The starting design was a 67-residue helical minibinder that had no reliably predicted position on its target, phosphopantetheine adenylyltransferase from Spirochaetaceae. Every structure and binding effect described here was computed, not measured.

Starting design: MSEKEEIVEKFSERAEKITKTMIEIVERILERAKTSEEPEEFLQEVINVLESFIIKFAQELEFALSQ

Target: MIKVVFPGSFDPPTKGHLDIIRRCSRIFDSVTVLIAEHPTKKGMFTINERLELLNEMIKDFSNVSVDYYDGLVVKYAEHNEISVIVRGLRNNSDYQYEYELDMANKVASNSIETFFINATPGMVSIKSSLVKELFGYSVDVSSFVTPNVYEAMKRRQ

The predicted pose of the binder on its target:
């Protein structure tokens, strides 16, 4: 049995996130989508709003759940018998950041492995921050997010 | 212990753990492929796993060399 955690801010959740979640759900026995964020950081959506958005996105996956944790993801993984942290890679700048994060995780835990997953070829993968920026300029971002997320973004206007 | 022996020891300890995880994931993918109506998608995921573990081994070597 392989249980994995997919951490992120998910603010907003994107189709790129959903692609990773779907692929992990087909490979692994259990997938936890983890909002890993300090409670003092302000975002577009509150933690509760993100939990609701993610729960709708994953509703058809029988082995996927959503959770929130204010702390080190490796400690969440240890406490929940999760052996693998899944991270996405999109470009060379992601590689350097992910290397530094993996080194910090090794200091905090020896038993948890980070598994990197490349973007699906041909899939448009865009950061949540760029989705928010484009939306703020009134660019149509509906192709980067699921319908429920897009409707939630429009209601905030 | 020589500097070369330390590098090999550090890398080997991590490599063994990472290899066990890699094998378990690949075996799971191949199991899924056997029962899938679209087995080629699962076989493509084997390639993705191998790419991920090449990255992991490179990172572990870099770590061993930096100590």
């Amino acid at each position: 049995m392989i249980k994995v955690v997919f951490p992120g801010s998910f603010d907003p959740p994107t189709k790129g996130h959903l692609d990773i979640i779907r692929r992990c759900s087909r490979i692994f026995d259990s997938v936890t989508v983890l909002i890993a964020e300090h409670p003092t950081k302000k975002g577009m959506f509150t933690i509760n709003e993100r939990l609701e958005l993610l729960n709708e996105m994953i509703k058809d996956f029988s082995n996927v759940s959503v959770d929130y944790y204010d702390g080190l993801v490796v400690k969440y993984a240890e406490h929940n018998e999760i052996s693998v942290i899944v991270r996405g890679l999109r470009n060379n700048s992601d590689y350097q950041y992910e290397y530094e994060l993996d080194m910090a995780n090794k200091v905090a835990s020896n038993s948890i492995e980070t598994f990197f997953i490349n973007a699906t070829p041909g899939m448009v993968s865009i950061k949540s921050s760029l989705v928010k920026e484009l939306f703020g300029y009134s660019v149509d971002v509906s192709s980067f997010v699921t319908p429920n997320v897009y409707e939630a973004m429009k209601r905030r206007q | 212990m020589s500097e070369k022996e330390e590098i090999v020891e550090k890398f080997s300890e991590r490599a063994e753990k990472i290899t066990k995880t890699m094998i378990e994931i690949v075996e799971r993918i191949l199991e899924r492929a056997k029962t899938s109506e679209e087995p080629e998608e699962f076989l493509q995921e084997v390639i993705n796993v191998l790419e991920s573990f090449i990255i992991k081994f490179a990172q572990e070597l870099e770590f061993a060399l930096s100590q």

Each binder mutant was compared with the parent sequence, meaning the best design so far, and only improvements were carried forward.

The prediction placed Asn48Ser level with the parent sequence. Shortening this polar side chain on the second helix left the binder without a settled position.

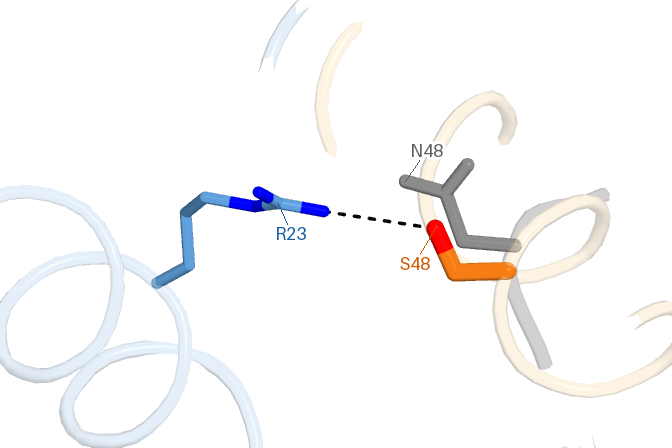
Asn48Ser is shown near target Arg23, with the old side chain gray, the new one orange and the target blue. The close-ups each come from a single predicted structure, whose polar contacts are dashed; the text goes by what most predictions agree on, which may be fewer bonds.

Ile25Leu with Ser52Trp was predicted to be inconsequential. Reshaping a hydrophobic side chain on the first helix and adding a large aromatic ring to the second produced no dependable interface.

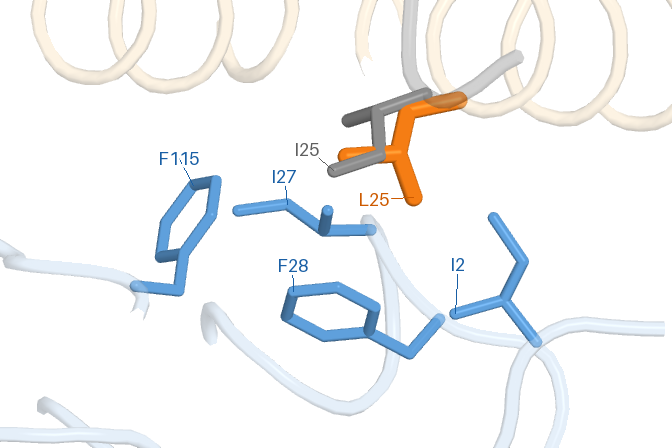
Ile25Leu is shown with target Ile2, Ile27, Phe28 and Phe115.

Under Ile18Arg and Glu45Asp, computed affinity fell. The first helix gained a positive charge and an acid on the second was shortened, but neither design docked clearly enough to explain the loss.

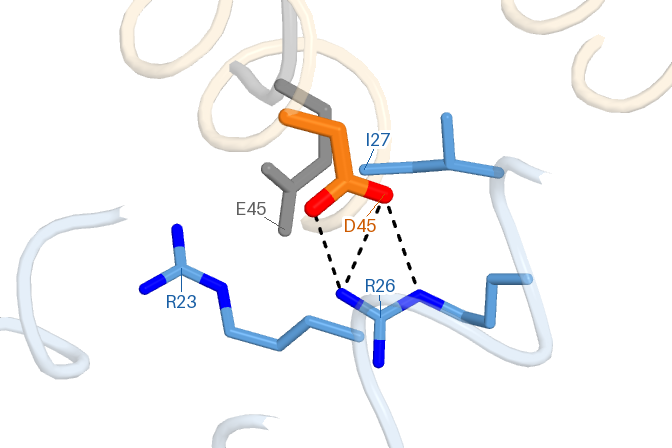
Glu45Asp is shown with target Arg23, Arg26 and Ile27.

Per the model, Ile18Trp probably impaired recognition of the target. It added bulk to the first helix, but there were no trustworthy contacts to interpret.

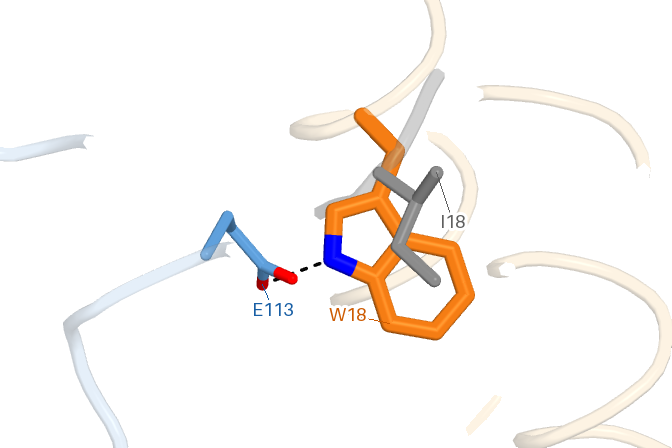
Ile18Trp is shown with target Glu113.

Arg14Ala with Phe42Gln was predicted to rank below the parent sequence. The first helix lost a charge and the second an aromatic ring; with placement still uncertain, the cause was unclear.

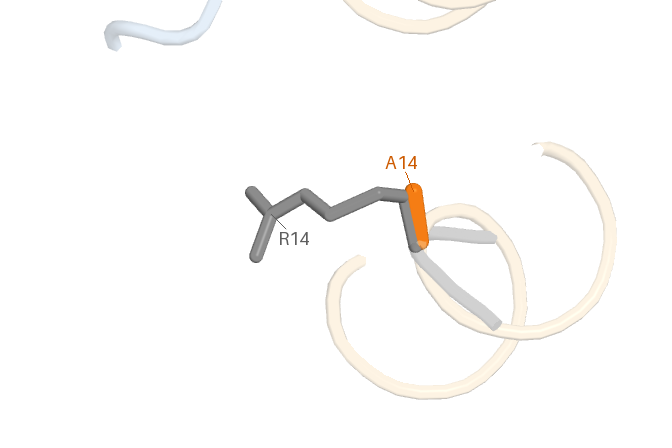
Arg14Ala is shown with the old binder laid onto the new pose and no target residue close enough to draw.

For Ser52Asn with Ile55Arg, the computed verdict was beneficial. The binder now took a defined position, with both second-helix residues at the interface. Asn52 lay against target Phe116 and hydrogen-bonded to its backbone, while Arg55 rested on target Tyr95 and made a backbone hydrogen bond with it. An amide reaches farther than a serine hydroxyl and pairs well with exposed backbone, which may have helped, though neither mutation was tested alone. Both were carried forward.

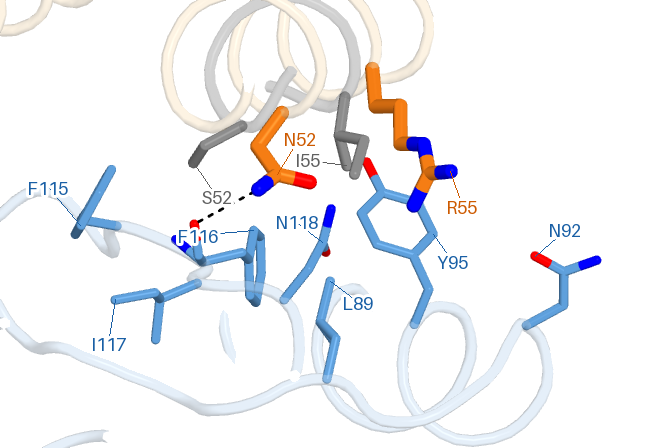
Ser52Asn and Ile55Arg are shown with target residues including Tyr95, Phe116 and Asn118.

Under Arg28Leu, expected affinity hardly moved. On the first helix, Arg28 had formed a salt bridge with target Asp29; leucine instead nestled against target Ile2, Ile27 and Phe28, and binder Arg32 gained a hydrogen bond to the backbone of target Ile27. The new contacts plausibly offset the lost charge pair. Arg28 stayed.

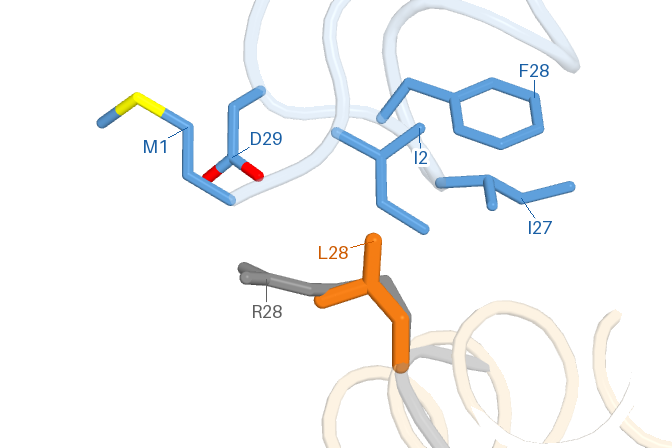
Arg28Leu is shown with target Met1, Ile2, Ile27, Phe28 and Asp29.

In the model, Phe42Ile with Glu45His severely impaired recognition. On the second helix, Phe42 had leaned on target Arg26, while Glu45 had formed a salt bridge with target Arg23 and touched target Ile27. The mutant lost its defined position altogether. A flat ring and a carboxylate suit an arginine-bearing surface, and isoleucine and a mostly neutral histidine were probably poor substitutes, although their effects could not be separated.

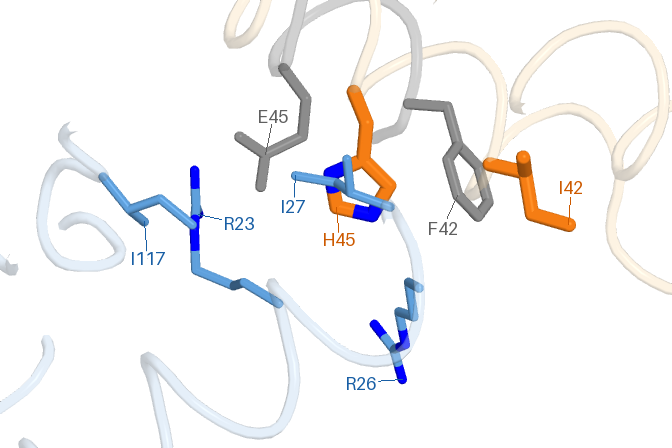
Phe42Ile and Glu45His are shown with target Arg23, Arg26, Ile27 and Ile117.

The calculation put Ile18Arg alone on a par with the parent sequence. Ile18 had only grazed target Glu113; arginine made fuller contact but approached the like charge of target Lys106. Meanwhile, binder Arg14 lost its salt bridge to Glu113 and its contact with Lys106. One arginine seemed to displace the other, and the mutation was dropped.

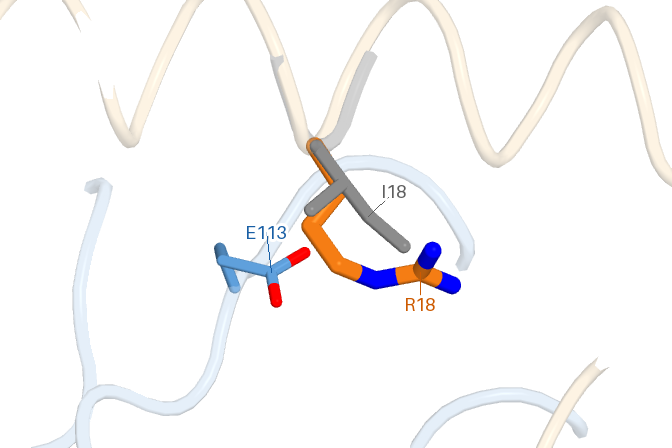
Ile18Arg is shown with target Glu113.

Met22Gln was judged neutral in the prediction. Met22, on the first helix, had made no lasting target contact, and glutamine merely brushed target Thr114 and Phe115. Binder Glu24 and Asn48 gained contacts while Arg14 lost its own, perhaps an even trade. The parent sequence stood.

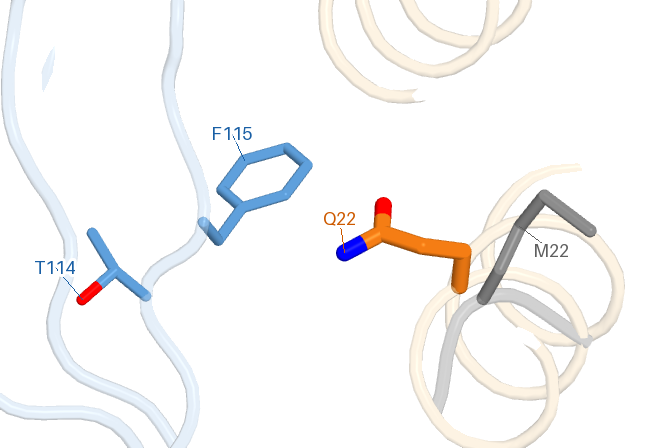
Met22Gln is shown with target Thr114 and Phe115.

With Asn52Gln and Arg55Thr, modelled affinity moved downward. The binder, previously seated on target Phe116 and Tyr95 through these positions, no longer docked reliably. Glutamine may have overshot the backbone hydrogen bond, or the short, branched threonine may have suited the tyrosine and the helix less well.

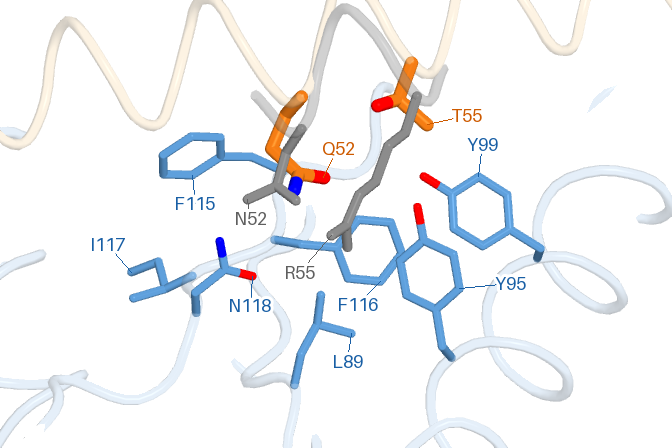
Asn52Gln and Arg55Thr are shown with target residues including Tyr95, Tyr99 and Phe116.

According to the model, Met22Gln with Glu60Asp probably enhanced recognition. Gln22 now hydrogen-bonded to target Glu113. On the second helix, Glu60 had formed a salt bridge with target Lys106, whereas the shorter Asp60 sat against target Tyr99 and hydrogen-bonded to it. Binder Ile18 also settled onto target Lys106 and Glu113, although Arg55 and Gln59 lost backbone hydrogen bonds. Since Met22Gln alone had been neutral, Glu60Asp appeared to make the difference, possibly in cooperation with it. Both joined the parent sequence.

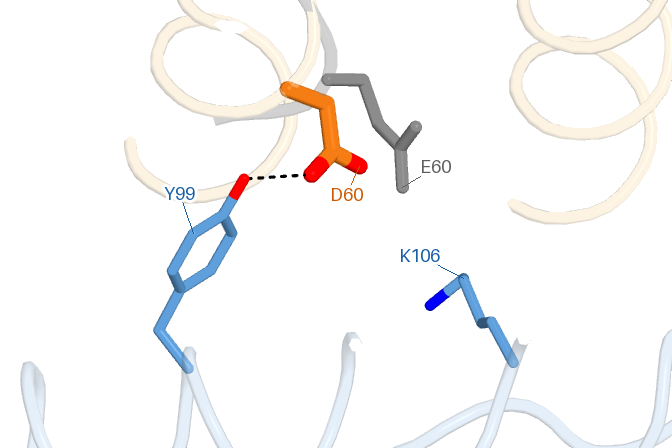
Glu60Asp is shown with target Tyr99 and Lys106.

Ile25Ala came out about even with the parent sequence in the prediction and was not kept. Ile25, on the first helix, had touched target Phe28 and Phe115, while alanine reached only Phe115. Binder Arg14 gained hydrogen bonds to the target backbone at Ser109 and Asn110, which may have compensated for this and for contacts lost by binder Ile18, Thr21 and Gln22.

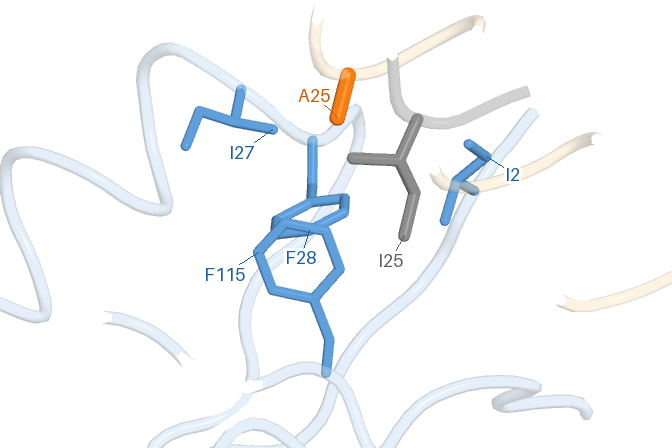
Ile25Ala is shown with target Ile2, Ile27, Phe28 and Phe115.

Ile18Arg was tried on the current parent sequence, and the predicted effect was favorable. Like isoleucine, arginine lay against target Lys106 and Glu113, but it added a salt bridge to Glu113 that apparently outweighed the nearby lysine's like charge. Binder Arg14 had already lost its own bridge to that glutamate when Gln22 and Asp60 arrived, which may explain why a previously neutral mutation now helped. Arg18 was retained.

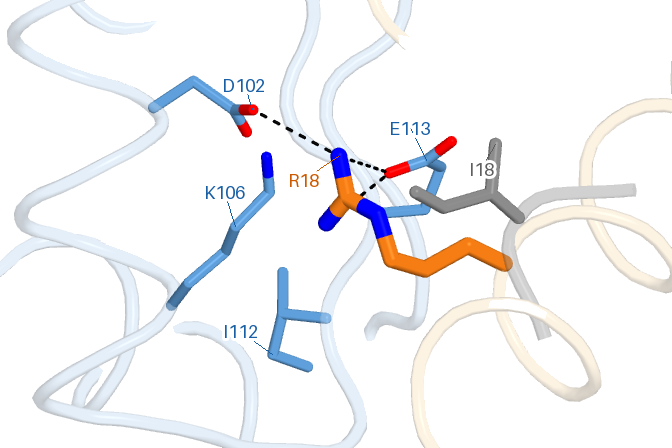
Ile18Arg is shown with target Asp102, Lys106, Ile112 and Glu113.

Under Thr21Val, computed affinity stayed about the same. These similarly sized side chains both met target Glu113 from the first helix, suggesting that the hydroxyl mattered little. Losses elsewhere, including the salt bridge from binder Arg32 to target Asp29, carried no evident cost. Thr21 remained.

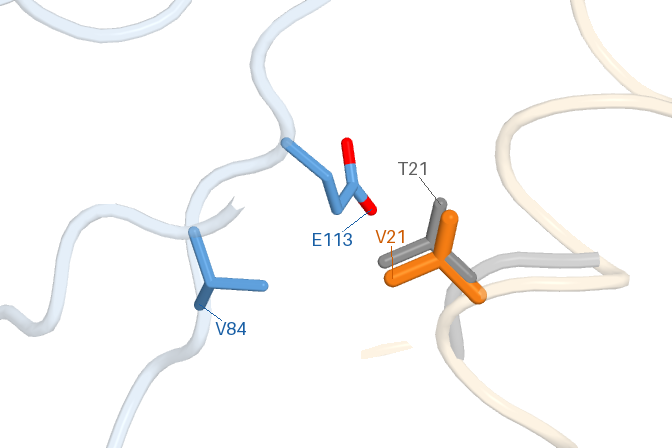
Thr21Val is shown with target Val84 and Glu113.

The model indicated that Lys56Met probably improved recognition. From the second helix, Lys56 had formed salt bridges with target Asp102 and Glu113, hydrogen-bonded to the backbone of target Thr114 and touched target Tyr99 and Phe116. Methionine gave up those polar side-chain contacts and lay against target Tyr95 and Phe116, keeping the backbone hydrogen bond with Tyr95. Elsewhere, binder Lys17 gained a hydrogen bond to the backbone of target Asn110, and binder Asp60 lost both an unfavorable approach to target Asp102 and a salt bridge with target Lys106. Stripping water from a charge is costly, so a flexible nonpolar chain may have fitted these aromatic surroundings better. Met56 was carried forward.

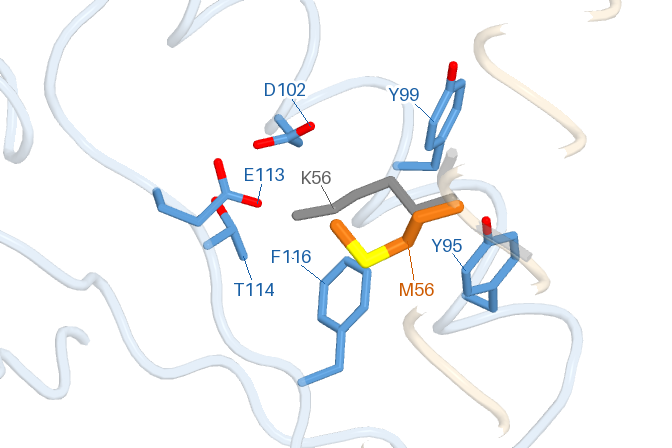
Lys56Met is shown with target residues including Tyr95, Asp102, Glu113 and Phe116.

The prediction placed Ile25Gln far below the parent sequence. Ile25 had rested on target Phe28 and Phe115, and with glutamine the binder had no dependable position. Because alanine had been tolerated earlier, burying a polar amide against those rings was a likelier cause than losing isoleucine's shape.

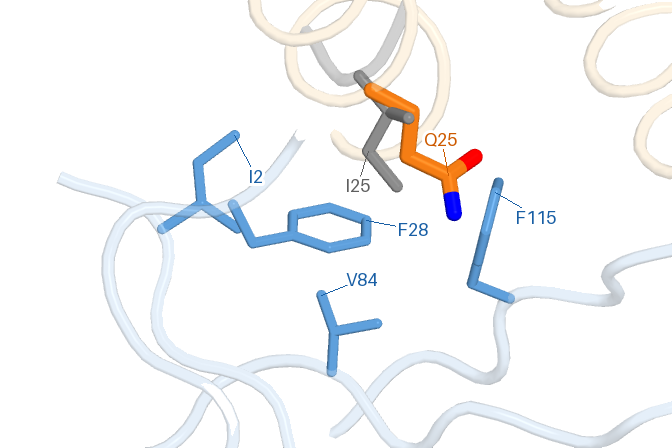
Ile25Gln is shown laid onto the earlier design's pose, with target Ile2, Phe28, Val84 and Phe115.

For Thr21Val with Asn48Asp, the computed verdict was detrimental. Position 21 still touched target Glu113, position 48 still touched target Asn118, and binder Gln59 gained a backbone hydrogen bond, so the contacts did not explain the decline. Thr21Val had been neutral on an earlier parent sequence, which cast suspicion on the new negative charge at position 48 without proving it responsible.

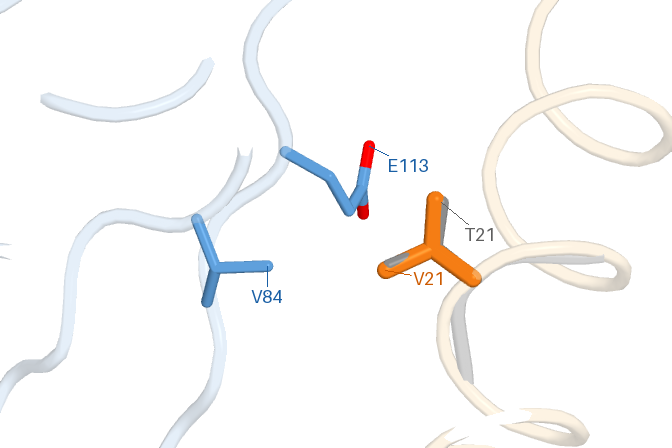
Thr21Val is shown with target Val84 and Glu113.

The best design carried Ile18Arg, Met22Gln, Ser52Asn, Ile55Arg, Lys56Met and Glu60Asp. It ranked far above the start and had a confidently predicted interface.

Final design: MSEKEEIVEKFSERAEKRTKTQIEIVERILERAKTSEEPEEFLQEVINVLENFIRMFAQDLEFALSQ

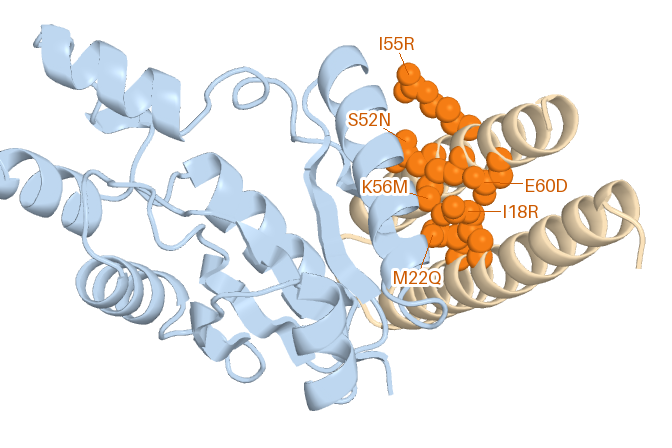
The final complex is shown with the target pale blue, the binder pale orange and side chains that differ from the start as orange spheres.

Overall, the predictions favored nonpolar contact with the target's aromatic residues, bordered by matched polar groups. On the binder's first helix, that meant a nonpolar residue at position 25 facing target Phe28 and Phe115, and arginine at 18, which ended up paired with target Asp102 and Glu113. Arg18 helped only once Gln22 and Asp60 were present; in the final model, Gln22 hydrogen-bonded to the backbone of target Thr114. Position 28 accepted either arginine or leucine, and position 21 threonine or valine.

On the second helix, the predictions favored Phe42 and Glu45 opposite target Arg26 and Arg23, and the short amide of Asn52 against target Phe116, where it finally hydrogen-bonded to target Asn118. They also favored the long Arg55 and uncharged Met56 against target Tyr95, and the short acid Asp60 at target Tyr99. The changes to avoid were a polar amide at position 25, joint replacement of the residues at 42 and 45 or at 52 and 55, and, less certainly, an acid at 48.